Engineer: One tyrosine stands out at this site, set in a helix crowded with other tyrosines. The target is the peptide methionine sulfoxide reductase MsrA from Candidatus Pelagibacterales, and the design is a 63-residue minibinder.

Target sequence: MRIFFYLFLFISLHPKAYSNIQSVYFAGGCFWCVEEVFEKTTGVVNVESGYSGGDKKNPTYMEVVTGNTGHIEATKIDFDPEIIDTNQLVKTLFLNIDPFDNEGQFCDKGYSYRSAIFSNDQELINQAKELIQKIEKNHNEKVQLMILPFKNFYLAEDYHQDYYKKNPIRYNYYKYSCGREKRINQIKLNLK

Starting binder: SKEERERRIKQLMRMADELLRREAREQGQPPPPFPAHPRPGPPQNKEVDEVLKVLLTMIMALQ

This is the structural model for those sequences.
Amino acid sequence: MRIFFYLFLFISLHPKAYSNIQSVYFAGGCFWCVEEVFEKTTGVVNVESGYSGGDKKNPTYMEVVTGNTGHIEATKIDFDPEIIDTNQLVKTLFLNIDPFDNEGQFCDKGYSYRSAIFSNDQELINQAKELIQKIEKNHNEKVQLMILPFKNFYLAEDYHQDYYKKNPIRYNYYKYSCGREKRINQIKLNLK
Amino acid sequence: SKEERERRIKQLMRMADELLRREAREQGQPPPPFPAHPRPGPPQNKEVDEVLKVLLTMIMALQ
């Protein structure tokens, strides 16, 4: 009887493994695709699609896509630092974008689709800059991902959240026809 | 041949894009950009989704 009591008590005392969740704010083109990447990343506990970089409060998708708000499609990525660190998250971002594109990302053109890291954390900024230098050396091409100060993050419309789960047929056709995976495979990004 | 498969894939993609453009017109929406990037809007047509699923399945089989 005492052994069963210890096992029950032990199991019920471990429901809070994530008391110290942290966040980063990444842009890598269409946030449907970036959301899928990070929701499938071990150590990431939540991803929200939204807008960052501009001054307009609570922008709509249609306002952002004009390119006139200064906002970029971004994701808020909540992670457990006991499982994954910011250096690994930055590497994951670069491996899932075209880091050399200054016009957007893949089939999506315009400022609101550019790649970026929004941060005021000097350690994260330094990790990104160090990786940029390595990529530029390895590929002999300028990295166009922007490192910008973080000001605000505005949640995108509910329609956009978890789009890859809610609309798998439309999402997979879009992702295929956009050529995202094909271009990533052509780049063969070297982080070593 | 790889070239023949790529040509057939492009044909299937054109069919999918035309299907989605027709749906947008019927819903009173502007045509989607190519490749079709869906926008927030009215509920999606289930019949269009069934046809799109067939086209996507054929595309994946040719890769």

How do they meet?

Analyst: That tyrosine is the target's Y173. Both binder helices touch it, while the loop between them reaches toward the target's W32 and Y174. All structures and binding effects here come from computation, and none is an experimental measurement.

Engineer: The first round is M13K, in helix 1. The binder's M13 rests on the target's Y176 and S177, with a backbone hydrogen bond to Y173.

Analyst: It ranks about the same, so the starting design remains the parent, the design each mutation is made on and compared with. K13 keeps those contacts and adds packing on Y173, while the binder's I9 leaves Y176. Lysine's long carbon chain probably stands in for methionine.

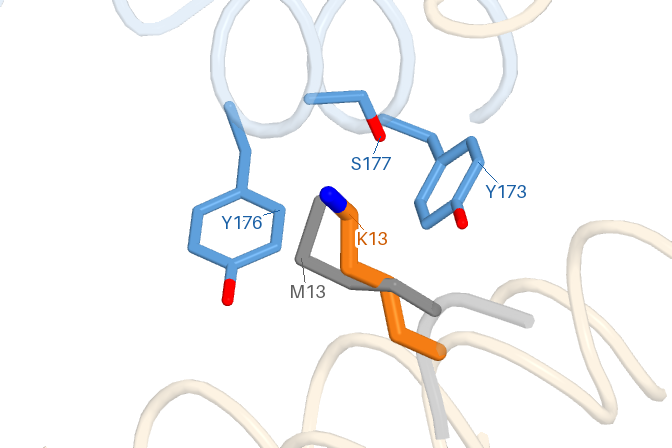
M13K, with the old side chain in gray, the new one in orange, and target residues Y173, Y176 and S177 in blue. These views use one predicted model apiece and draw its polar contacts as dashes; a bond that most other predictions lack is treated as absent in the text.

Engineer: What about I9W+H37M+K53Y? The binder's I9 touches the target's Y176, H37 in the loop lies against W32 and Y174, and K53 in helix 2 meets I169.

Analyst: The combination is predicted to bind far worse. W9 adds a hydrogen bond to Y176 and Y53 still meets I169, but M37 only grazes the target, and the binder's M13 and D17 lose their hydrogen bonds to Y173. The blame can't be assigned to one mutation.

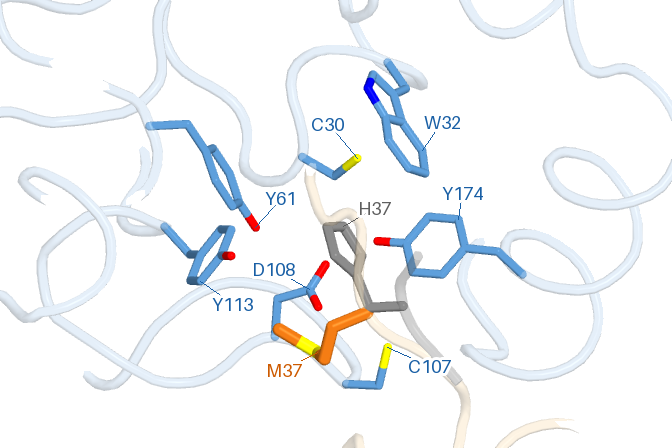
H37M among target residues including W32, D108, Y113 and Y174.

Engineer: Next is L56F, in helix 2, where the leucine sits against the target's N172 and Y173.

Analyst: This ranks better and becomes the parent. F56 keeps both contacts and extends to Y176, although the binder's I9 loses touch with that residue. A flat aromatic ring likely covers the surface between the two tyrosines more fully than leucine does.

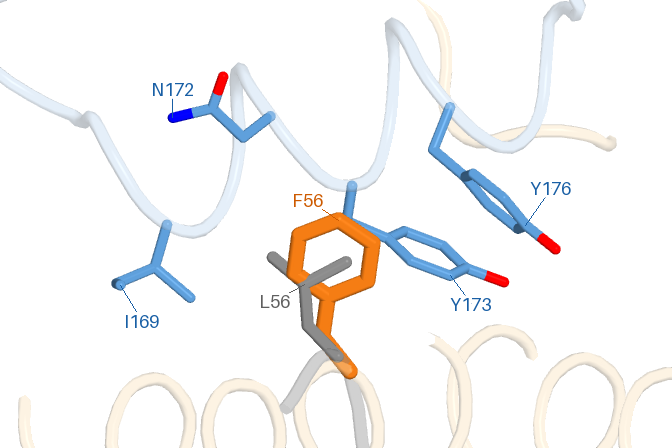
L56F beside the target's I169, N172, Y173 and Y176.

Engineer: And the same substitution one turn away, L52F? The binder's L52 nestles among the target's I169, R170 and Y173.

Analyst: It is computed to be strongly unfavorable. F52 retains only Y173, and the binder's D17 and L20 lose their contacts with that tyrosine. The ring seems to fit poorly where the branched leucine sat, disturbing helix 1 as well.

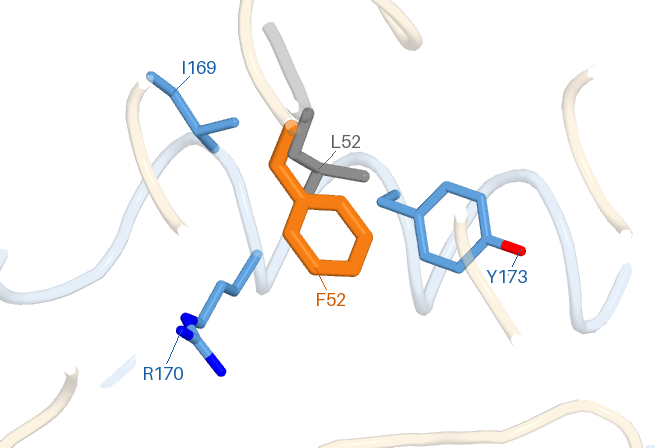
L52F with target residues I169, R170 and Y173.

Engineer: How does F56W fare? The parent's phenylalanine spans the target's N172, Y173 and Y176.

Analyst: Worse, in predicted binding, so F56 stays. Tryptophan reaches I169 too, but the binder's D17 loses its hydrogen bond to Y173 and L52 no longer packs there. The larger ring may gain its extra contact by crowding its neighbors.

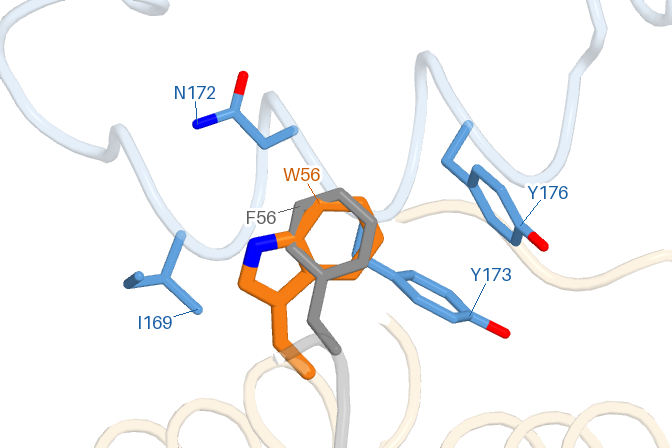
F56W next to the target's I169, N172, Y173 and Y176.

Engineer: Now E23W, in helix 1. The glutamate forms a salt bridge with the target's R170.

Analyst: The design ranks worse. W23 merely brushes R170, and the binder's loop contacts around the target's Y61 and Y159 are reshuffled. Giving up a charge pair for a ring with little to rest on is the likely cost.

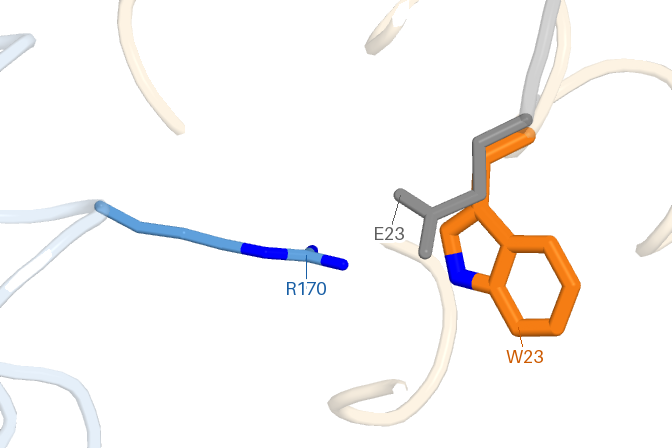
E23W and the target's R170.

Engineer: Take M13R+P33R+A36G. M13 still contacts the target's Y173, Y176 and S177. In the binder's loop, P33 has no lasting contact and A36 only skims Y174 and S177.

Analyst: Together they are computed to be favorable, and all three enter the parent. R13 keeps the backbone bond to Y173 and the packing on Y176, and hydrogen bonds to both the side chain and backbone of S177. R33 reaches the target's V65, G36 stays marginal, and the binder's F34 settles on C107. Arginine's several hydrogen-bond donors plausibly suit S177, but no variant separates the three mutations.

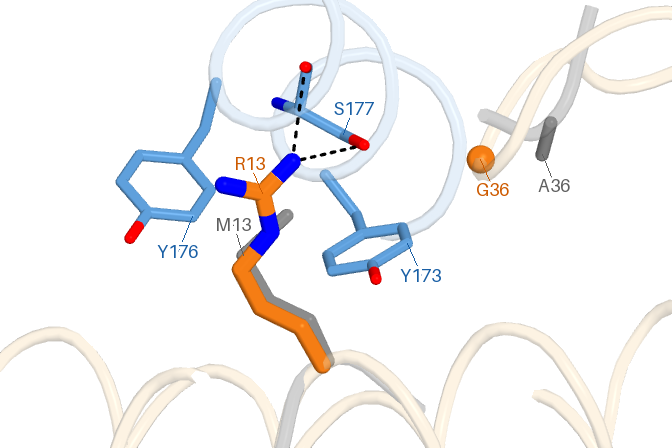
M13R and A36G near the target's Y173, Y176 and S177.

Engineer: Then E23V+L52W+F56W? E23 pairs with the target's R170, L52 touches I169, R170 and Y173, and F56 covers N172, Y173 and Y176.

Analyst: That ranks far worse, and no reliable binding arrangement emerges, so there are no new contacts to read. Losing the salt bridge while enlarging two neighboring side chains could be too much, in keeping with the single mutations at these positions.

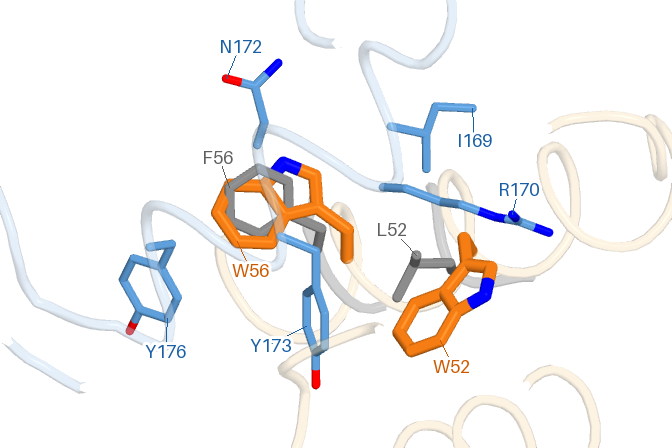
F56W and L52W with target residues I169, R170, N172, Y173 and Y176.

Engineer: What happens with F56R, replacing the ring that lies on the target's N172, Y173 and Y176?

Analyst: Predicted binding is much worse. R56 touches the same three residues, but the binder's R13 loses its backbone bond to Y173, its packing on Y176 and its bond to the S177 backbone. A second positive charge around the same tyrosines may displace R13, so keeping the same partners is no guarantee of an equal fit.

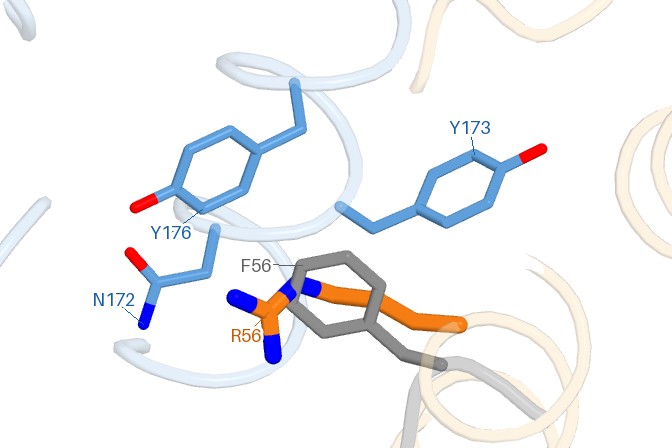
F56R against the target's N172, Y173 and Y176.

Engineer: Consider R13Q+G41S+F56K. R13 holds the target's Y173, Y176 and S177, G41 in the loop hardly reaches Y159, and F56 lies on N172, Y173 and Y176.

Analyst: The set is computed to be highly unfavorable. Q13 just grazes Y173, S41 has no stable partner, and K56 loses N172. The binder's D17 and L20 also let go of Y173. Both helices appear to loosen, though each mutation's share is unknown.

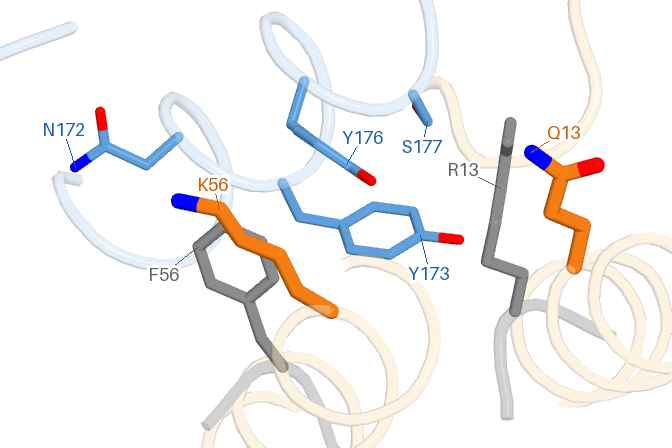
F56K and R13Q with the target's N172, Y173, Y176 and S177.

Engineer: And L20R, in helix 1? In the parent, that leucine leans on the target's Y173.

Analyst: The ranking is essentially unchanged, and the parent stays. R20 finds no steady partner and the binder shifts. Its R13 loses several contacts, while in its loop P35 gains the target's S177 and H37 packs on D108 and Y113. Those gains may offset the losses.

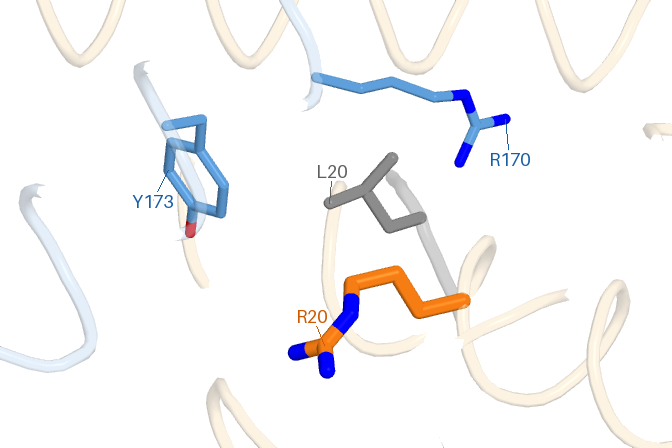
L20R near the target's R170 and Y173.

Engineer: What of Q63E, at the binder's C-terminus? The glutamine packs against the target's Y176 and hydrogen bonds to it.

Analyst: It is computed to be roughly neutral and isn't kept. E63 makes both of the same contacts. The two side chains are similar in shape and both accept hydrogen bonds, which probably matters more here than charge.

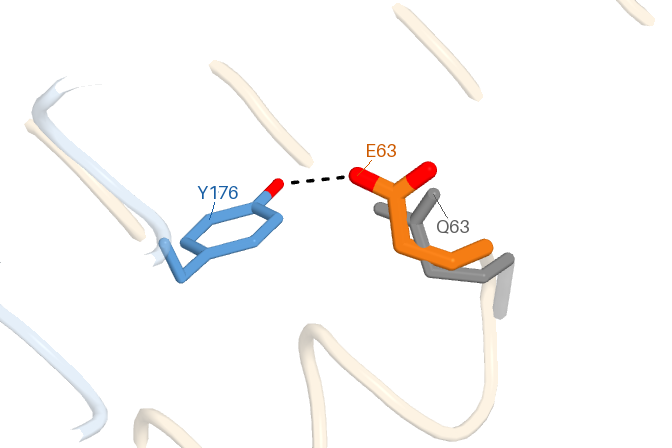
Q63E beside the target's Y176.

Engineer: Now A16N+P38Q+F56W. A16 in helix 1 sits against the target's Y173, P38 in the loop rests on W32 and Y174, and F56 spans N172, Y173 and Y176.

Analyst: This design is predicted to bind far worse, with no trustworthy placement on the target. F56W is already unfavorable alone. Putting polar amides where alanine and proline meet aromatic rings may add to the damage, but neither is tested separately.

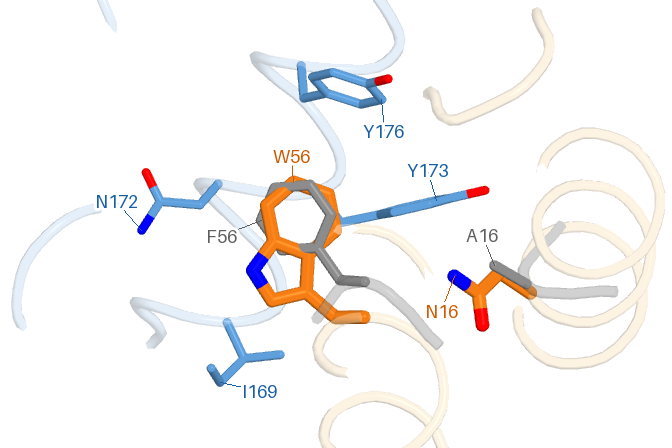
F56W and A16N with target residues I169, N172, Y173 and Y176.

Engineer: How about L52D, changing the leucine that touches the target's I169, R170 and Y173?

Analyst: It ranks far worse, and the prediction fails to settle on a dependable complex. Although R170 is nearby, a short, charged aspartate presumably can't replace the nonpolar packing. Since phenylalanine also does badly, this position seems to need leucine's shape as well as its greasiness.

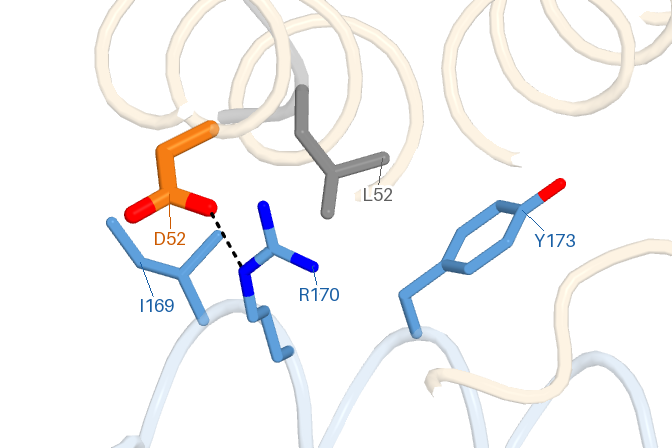
L52D among the target's I169, R170 and Y173.

Engineer: Next, H37K. In the current parent, this loop histidine hydrogen bonds to the target's D108 and packs on Y174.

Analyst: The lysine is predicted to bind better and is carried forward. K37 forms a salt bridge with D108, hydrogen bonds to Y113, and packs on W32 and Y174, while the binder's P38 gains R170. Its carbon chain likely suits the aromatic rings as its charged tip reaches the acid. Methionine, tried only in combination, has no such tip.

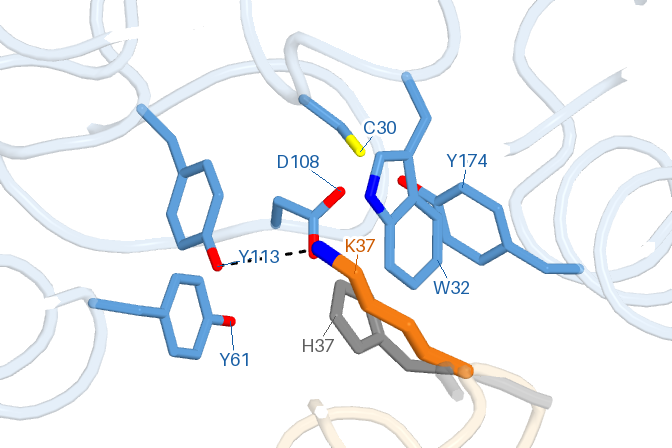
H37K with target residues including W32, D108, Y113 and Y174.

Engineer: And R39P? That loop arginine has no persistent contact with the target in the parent.

Analyst: It ranks about level, so R39 stays. P39 only brushes the target's R170. Elsewhere, the binder's G41 gains a backbone hydrogen bond to Y159 and F34 meets Y174, while R33 leaves V65. The loop seems to trade contacts with little net effect.

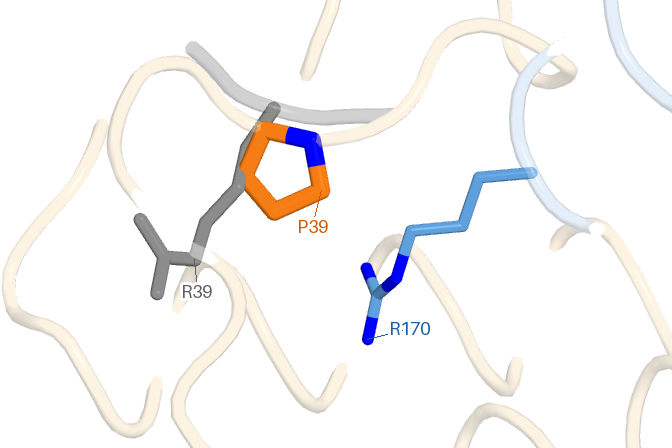
R39P near the target's R170.

Engineer: Which design comes out best overall?

Analyst: The one carrying M13R+P33R+A36G+H37K+L56F. It ranks far better than the start, and its interface is predicted with confidence.

Final binder: SKEERERRIKQLRRMADELLRREAREQGQPPPRFPGKPRPGPPQNKEVDEVLKVLFTMIMALQ

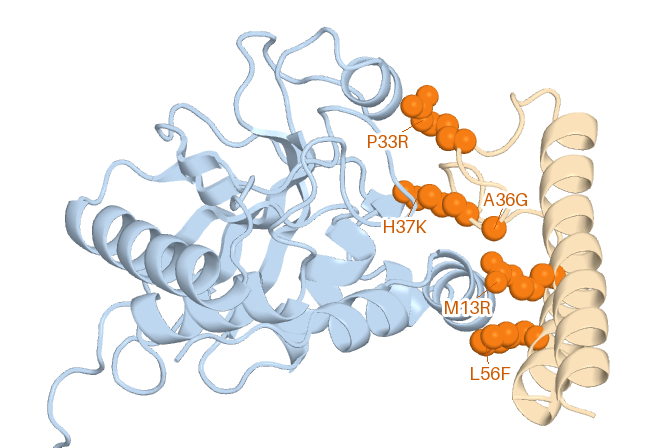
The whole final complex, with the target in pale blue, the binder in pale orange, and side chains that differ from the start as orange spheres.

Engineer: So what does this target want from a binder?

Analyst: The predictions favor close packing around its Y173 and Y176. On the binder, that means leucine at 52 and phenylalanine at 56, with A16, D17 and L20 meeting Y173, and I59, M60 and Q63 meeting Y176.

They also favor well-placed charges: glutamate at 23 facing the target's R170, which the binder's D49 also pairs with, and lysine at 37 reaching past W32 and Y174 to D108. Arginine at 13 bonds to the target's S177, though its benefit is seen only alongside R33 and G36. Positions 20, 39 and 63 each tolerate the substitution tried.

The predictions argue against an aromatic ring or an acid at 52, tryptophan or a positive charge at 56, and removing the acid at 23. Several poorly ranked designs also lose the hydrogen bond from the binder's D17 to the target's Y173, so an added contact looks worthwhile mainly when the packing around that tyrosine survives.